# Fitting a helical minibinder to VirB7

The surface this binder covers is mostly a set of β-strands, where a patch of nonpolar side chains is bordered by acidic ones. It belongs to VirB7, a putative type IV secretion system lipoprotein from Alistipes. The 94-residue binder meets it chiefly through its third helix.

Target sequence: MKKFLLLALAAFALAACNDDDTPDEFVQGDNTIAVFENDRLVFYDYDVFWEYSEPYTDPYGVTCIDLYMNKTRFVQNMPALDMEVPGIPIHPTPAGFEFDLRQAVPYYRGEPMPRYTLYDLEGELNGTLLEVEFSCIGYDVEYLGRF

Starting binder: NNIRPAKDMSEEELKKVKKIVKALKKMIKKTDKMIKRYRKEHGLSKKDEKSIEKYNKAKKRFQEMVKKKEYSDLEMKELQFRATKVQMRGELLQ

Computed backbone of the complex, before any changes:
Amino acid sequence: MKKFLLLALAAFALAACNDDDTPDEFVQGDNTIAVFENDRLVFYDYDVFWEYSEPYTDPYGVTCIDLYMNKTRFVQNMPALDMEVPGIPIHPTPAGFEFDLRQAVPYYRGEPMPRYTLYDLEGELNGTLLEVEFSCIGYDVEYLGRF
Amino acid sequence: NNIRPAKDMSEEELKKVKKIVKALKKMIKKTDKMIKRYRKEHGLSKKDEKSIEKYNKAKKRFQEMVKKKEYSDLEMKELQFRATKVQMRGELLQ
């Protein structure tokens, strides 16, 4: 089963930019992951289902979120996994929040997955638009989603 | 799971994509002029410089993709993804 549906997301993004010439048929709410190797797209998936928690304060006074990377795979031959990155420190912004971690170990079914350690985990929420990027298992991964 | 029809884009779909690319090029020109004017009139903070750097990176990748004469199905998806990134970063600068 293959999913190759980036056109709708790009049309949505451009419609927000232009007044007169942009089509009105954009589909809201897509969740997209794009996977790059050496700056070339090698895999993508429009059917991931990412979520994030409400911000909370941990026992040390740090404002955090949990990131849920549901139905996620980074290559065609991998099963889709429900992975979690708990306790991501965030900086609040007027339009949401941002984060930047050198590395994070995701969890699957409550168990750490160190093989899938995320490197240079960066993200930003602006209104309803979430962007997340990181490197994992030799790939550069970029997520775009609208909530 | 969503499965879109036909692996090959119709002539009509390709025409729509070309129109969207053209609109994004206009947005890029407007954004670049705004950045240049803002830098000259106000200077740029460290946060502004970082945001502009991310926008310029997205712009470069998009512009490299639009130079190609032909696109595979995967390259067409990459083009669309890159267009979305540059628009998002341009909007964040405004």

Every structure here, and every gain, loss or tie in binding, is a computational estimate rather than a measurement. Each round makes substitutions in the working design, the best binder so far, and is compared with it.

## Round 1: R4K

Is predicted binding increased, decreased or unchanged by R4K?

Result: Essentially unchanged. Binder position 4 lies in a loop, where neither arginine nor lysine keeps a lasting contact with the target. The starting binder remains the working design.

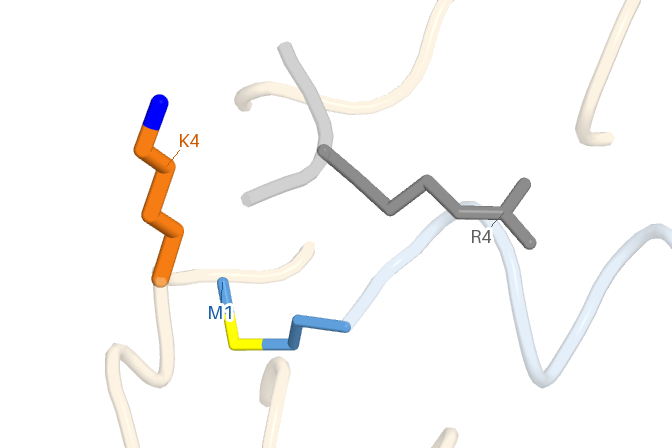
R4K near target Met1, with the old binder overlaid on the new pose, the old side chain in gray, the new in orange and the target in blue. Only one of the repeated predictions is pictured each time, with dashes for its possible hydrogen bonds; only those that persist from model to model count as bonds in the text.

## Round 2: V21S

How does V21S change predicted affinity?

Result: It probably leaves it unchanged. This helix 1 position does not engage the target as either nonpolar valine or polar serine. Val21 stays.

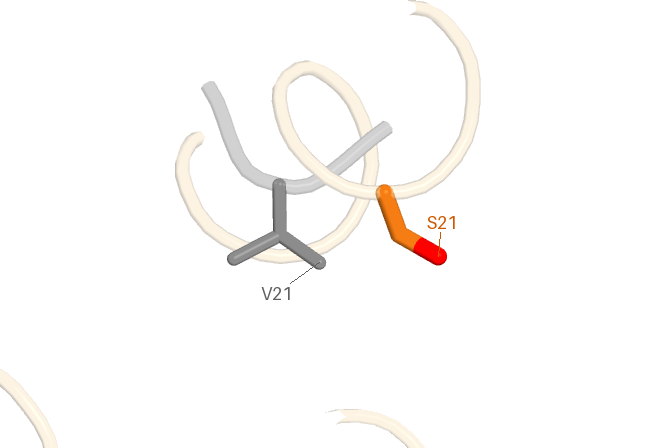
V21S, with no target residue near enough to draw.

## Round 3: R61D

Should we expect the R61D variant to bind worse than the working design?

Result: No, about the same. Reversing this helix 2 charge removes salt bridges to target Asp39 and Glu142. The binder shifts, and its Lys50 and Lys54 gain bridges to target Glu98 and Glu124, which may compensate. Arg61 stays.

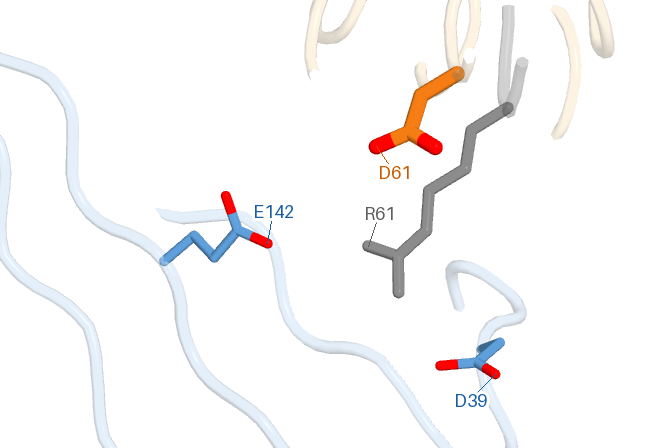
R61D with target Asp39 and Glu142.

## Round 4: F81W

Is F81W predicted to strengthen or weaken binding?

Result: It is predicted to strengthen it greatly. In helix 3, binder Phe81 rests against target Thr32, Ala34, Phe36, Glu142 and Leu144. Tryptophan keeps these neighbors, reaches target Tyr143 and hydrogen-bonds to Glu142. Its larger ring probably covers the strands more fully, and it has an NH donor that phenylalanine lacks.

As the pose adjusts, binder Lys77 gains a hydrogen bond to target Tyr46, and binder Arg82 engages both the charge and the backbone of target Asp39. F81W joins the working design.

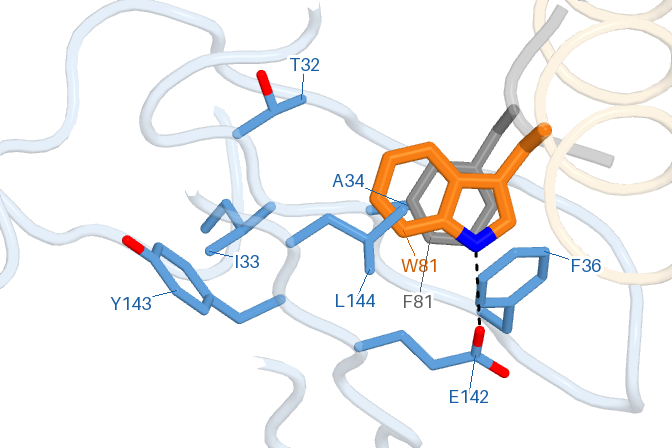
F81W among target Thr32, Ala34, Phe36, Glu142, Tyr143 and Leu144.

## Round 5: E78Q

Does E78Q damage the modelled interface?

Result: No, predicted binding likely holds. Binder Glu78, in helix 3, forms a salt bridge with target Arg40 and a hydrogen bond to the Leu41 backbone. Neutral glutamine gives up the bridge but adds contact with target Phe36 and a hydrogen bond to the Asp39 backbone, perhaps an even trade here. Glu78 stays.

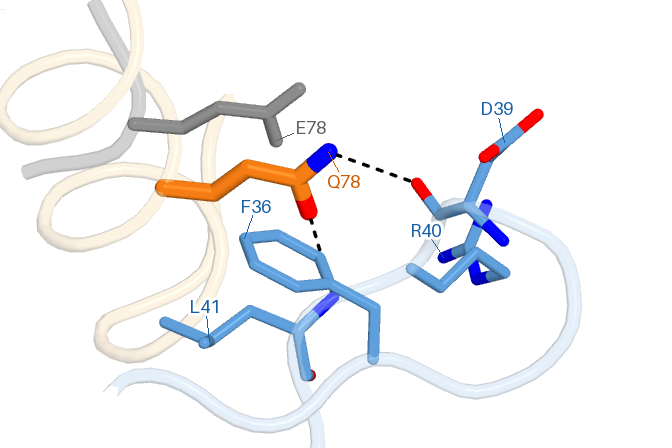
E78Q with target Phe36, Asp39, Arg40 and Leu41.

## Round 6: R61Y/K85R

Does predicted binding survive R61Y/K85R intact?

Result: No, it weakens. Tyrosine at binder position 61 exchanges a salt bridge to target Asp39 for packing against Arg40. In helix 3, Arg85 keeps the lysine's bridges to target Glu131, Glu133 and Glu142, yet the binder adopts a different pose. Neither substitution can be blamed alone, and both are dropped.

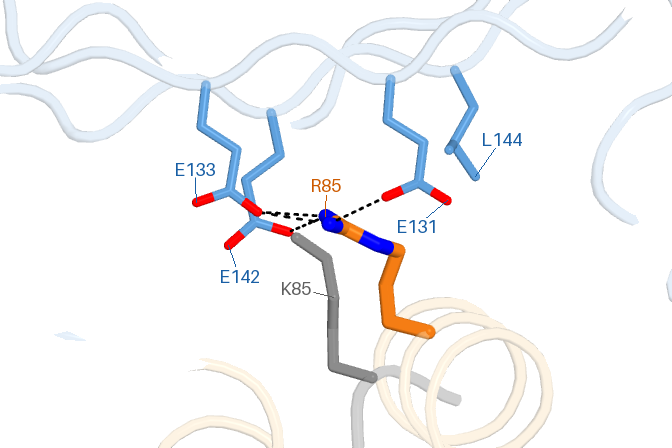
K85R with target Glu131, Glu133, Glu142 and Leu144.

## Round 7: K16R/E91Q

Does K16R/E91Q leave computed binding increased, decreased or unchanged?

Result: About unchanged. In helix 1, Arg16 reaches target Ala10, where the lysine has no stable partner. In helix 3, Gln91 loses the glutamate's contact with target Phe4 and only grazes Asp24 and Glu25. Neither substitution is kept.

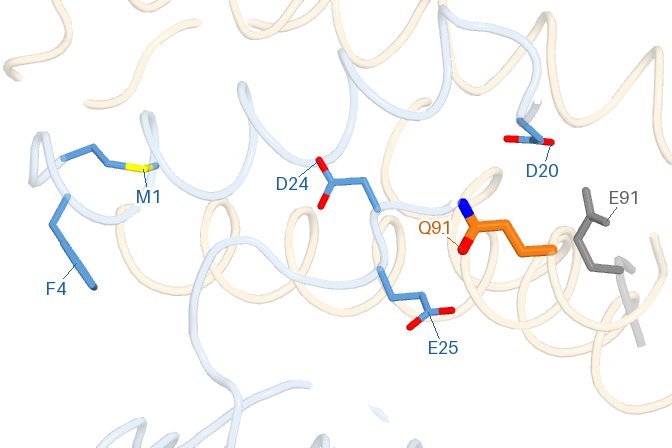
E91Q with target Met1, Phe4, Asp20, Asp24 and Glu25.

## Round 8: K85E

What does K85E do to predicted affinity?

Result: It probably lowers it. Binder Lys85 pairs with target Glu131, Glu133 and Glu142. Glutamate still touches target Leu144, but forfeits those bridges and puts a negative charge beside Glu142, and the binder sits differently. Attraction turned into repulsion is the likely cause. Lys85 stays.

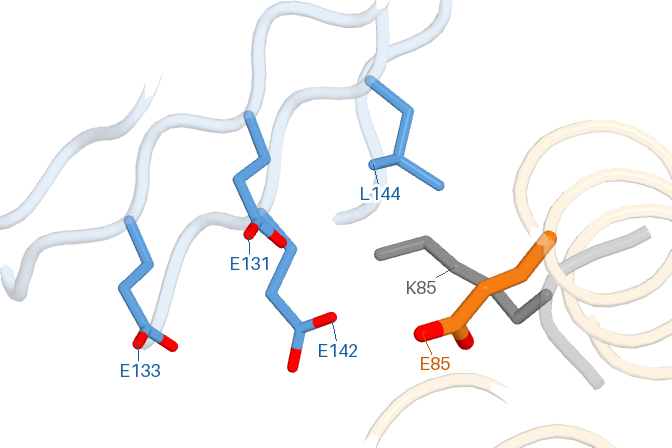
K85E with target Glu131, Glu133, Glu142 and Leu144.

## Round 9: T84I/L92A

Would you expect the T84I/L92A variant to bind worse than the working design?

Result: No, it is predicted to bind better. Both positions are in helix 3. Ile84, like the threonine before it, only brushes target Leu144, while Ala92 loses the leucine's contact with target Asn126. Binder Arg89 moves a salt bridge from target Glu124 to Glu133. These contacts do not clearly explain the gain, which belongs to the pair. Both join F81W in the working design.

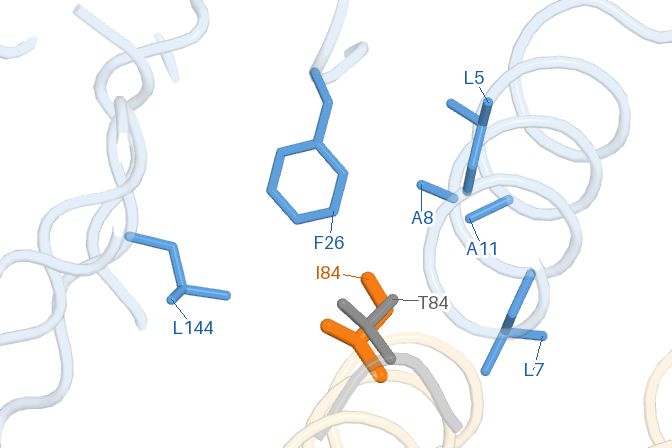
T84I with target Leu5, Leu7, Ala8, Ala11, Phe26 and Leu144.

## Round 10: L79I/M88N

Is L79I/M88N predicted to strengthen or weaken binding?

Result: It is predicted to weaken it sharply. Position 79 of helix 3 has no lasting target contact in either form. Binder Met88, however, lies across target Leu129, Glu131 and Leu144, and the shorter, polar asparagine retains only Leu129. Lost nonpolar packing is a plausible cause, although L79I may contribute. Both are discarded.

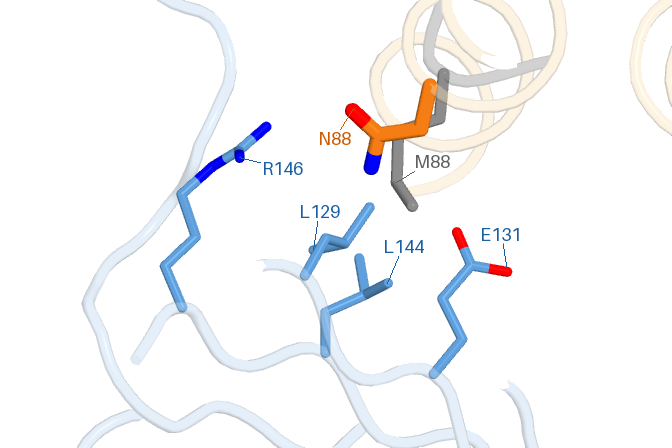
M88N with target Leu129, Glu131, Leu144 and Arg146, the old binder overlaid on the new pose.

## Round 11: E78Q

With T84I/L92A in place, does E78Q damage the modelled interface?

Result: Yes, predicted binding likely suffers. Glutamine again trades the bridge to target Arg40 for contacts with Phe36 and the Asp39 backbone, while binder Arg82 loses its own bond to that backbone. The same exchange is tolerated in round 5, so these contacts alone do not explain the loss, and the cost seems to depend on the surrounding design. Glu78 stays.

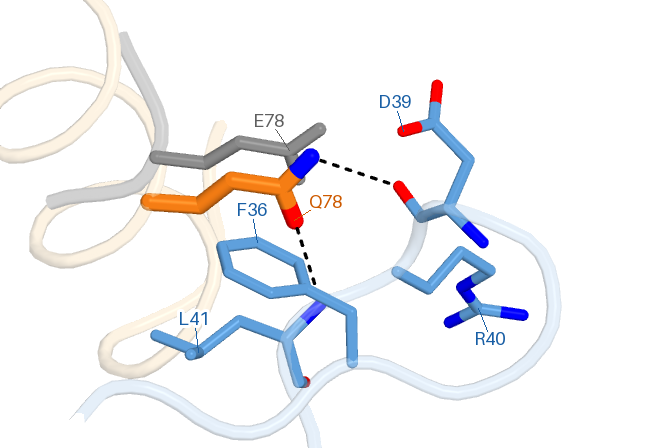
E78Q beside target Phe36, Asp39, Arg40 and Leu41.

## Round 12: S51E/E78Q

Does modelled binding come through S51E/E78Q intact?

Result: No, it weakens. Binder position 51, in helix 2, has no regular target partner before or after. Gln78 loses both the bridge and the packing with target Arg40. Since E78Q alone is unfavorable in this design, it probably accounts for the decline. Neither is kept.

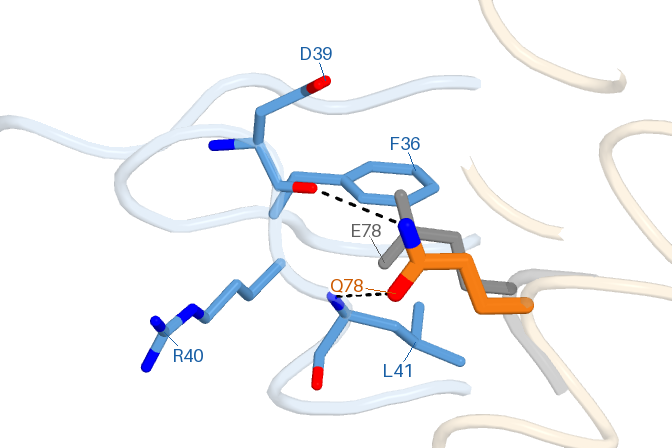
E78Q with target Phe36, Asp39, Arg40 and Leu41, the old binder overlaid on the new pose.

## Round 13: E78Q/Q87M

Is predicted binding increased, decreased or unchanged by E78Q/Q87M?

Result: Decreased. Binder position 78 again loses its bridge to target Arg40. Further along helix 3, Gln87 touches target Phe4 and hydrogen-bonds to its backbone, whereas methionine leans on target Leu9. E78Q could be enough to explain the loss, and the pair is dropped.

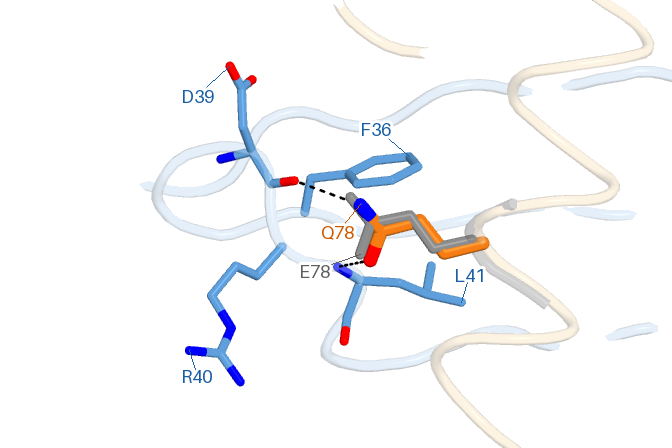
E78Q near target Phe36, Asp39, Arg40 and Leu41.

## Round 14: K77L/E91F

How does K77L/E91F change computed affinity?

Result: It probably leaves it unchanged. In helix 3, Leu77 preserves the packing against target Tyr44 but cannot make the lysine's hydrogen bond to Tyr46. Binder position 91 swaps a glancing contact with target Met1 for equally faint ones with Leu6 and Leu9. The working design stands.

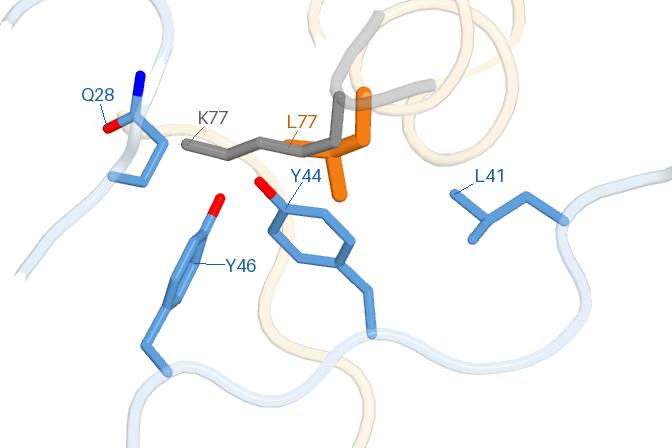
K77L with target Gln28, Leu41, Tyr44 and Tyr46, the old binder overlaid on the new pose.

## Round 15: Q87M

Should we expect the variant with Q87M alone to bind worse than the working design?

Result: No, about the same. Methionine gives up the glutamine's contacts with target Phe4 and settles against Ala13. Those contacts therefore seem dispensable, which points to E78Q as the liability in round 13. Gln87 stays.

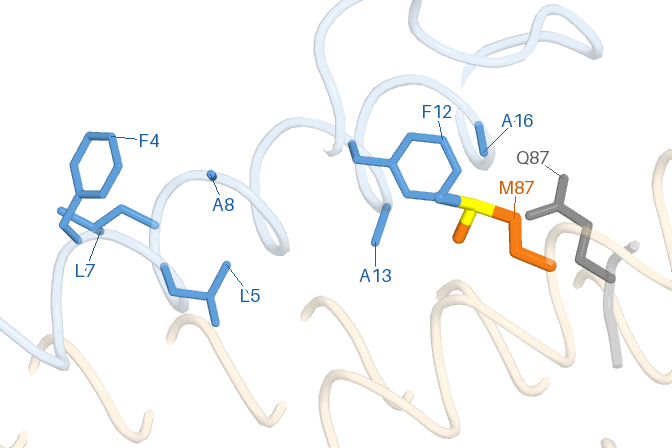
Q87M with target Phe4, Leu5, Leu7, Ala8, Phe12, Ala13 and Ala16.

## Round 16: R82F

Is R82F predicted to strengthen or weaken binding?

Result: It is predicted to weaken it greatly. Binder Arg82, in helix 3, lies against target Phe36 and holds Asp39 through a salt bridge and a backbone hydrogen bond. Phenylalanine keeps none of this. Binder Arg61 and Glu78 also lose their bridges to target Asp39 and Arg40, suggesting that Arg82 supports a wider polar network. The substitution is rejected.

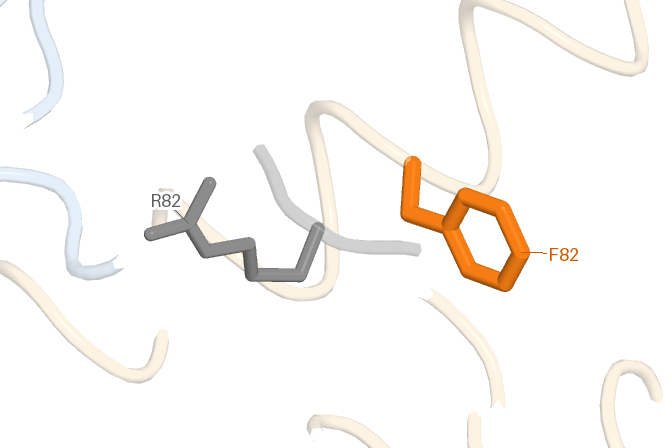
R82F, with the old binder overlaid on the new pose and no target residue near enough to draw.

## What this target wants from a binder

The best design carries F81W/T84I/L92A. It is predicted to bind far better than the starting binder, and its interface is modelled with confidence.

Final binder: NNIRPAKDMSEEELKKVKKIVKALKKMIKKTDKMIKRYRKEHGLSKKDEKSIEKYNKAKKRFQEMVKKKEYSDLEMKELQWRAIKVQMRGEALQ

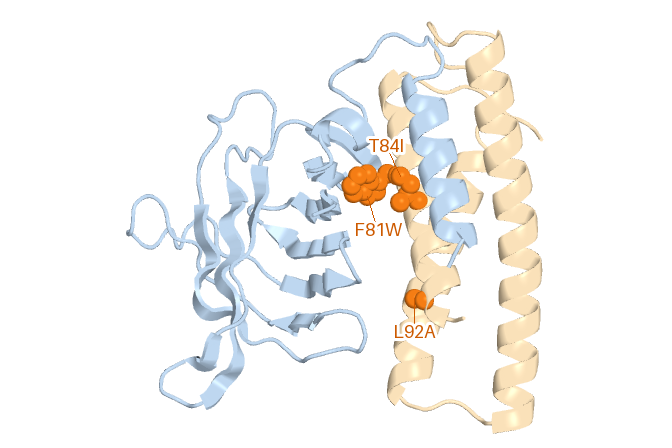
The final complex, with the target in pale blue, the binder in pale orange and the F81W/T84I/L92A side chains as orange spheres.

The predictions favor an interface carried by binder helix 3, with tryptophan at 81 covering the strands and hydrogen-bonding to target Glu142. A long nonpolar side chain at 88 appears to suit target Leu129 and Leu144. Binder Ile84 and Ala92 are favored as a pair. Binder Leu74 covers target Leu41, Val42 and Tyr44, though no round tests it.

Around this center, the predictions favor complementary charges: binder Lys85, accompanied by the untested Arg89, against the target's glutamate cluster, binder Arg82 against target Asp39, and binder Glu78 against target Arg40.

They argue against an acid at binder position 85, phenylalanine at 82 and, once T84I/L92A is present, glutamine at 78, as well as the pairs L79I/M88N and R61Y/K85R. The substitutions that merely rearrange contacts with the target's N-terminal helix bring no predicted gain.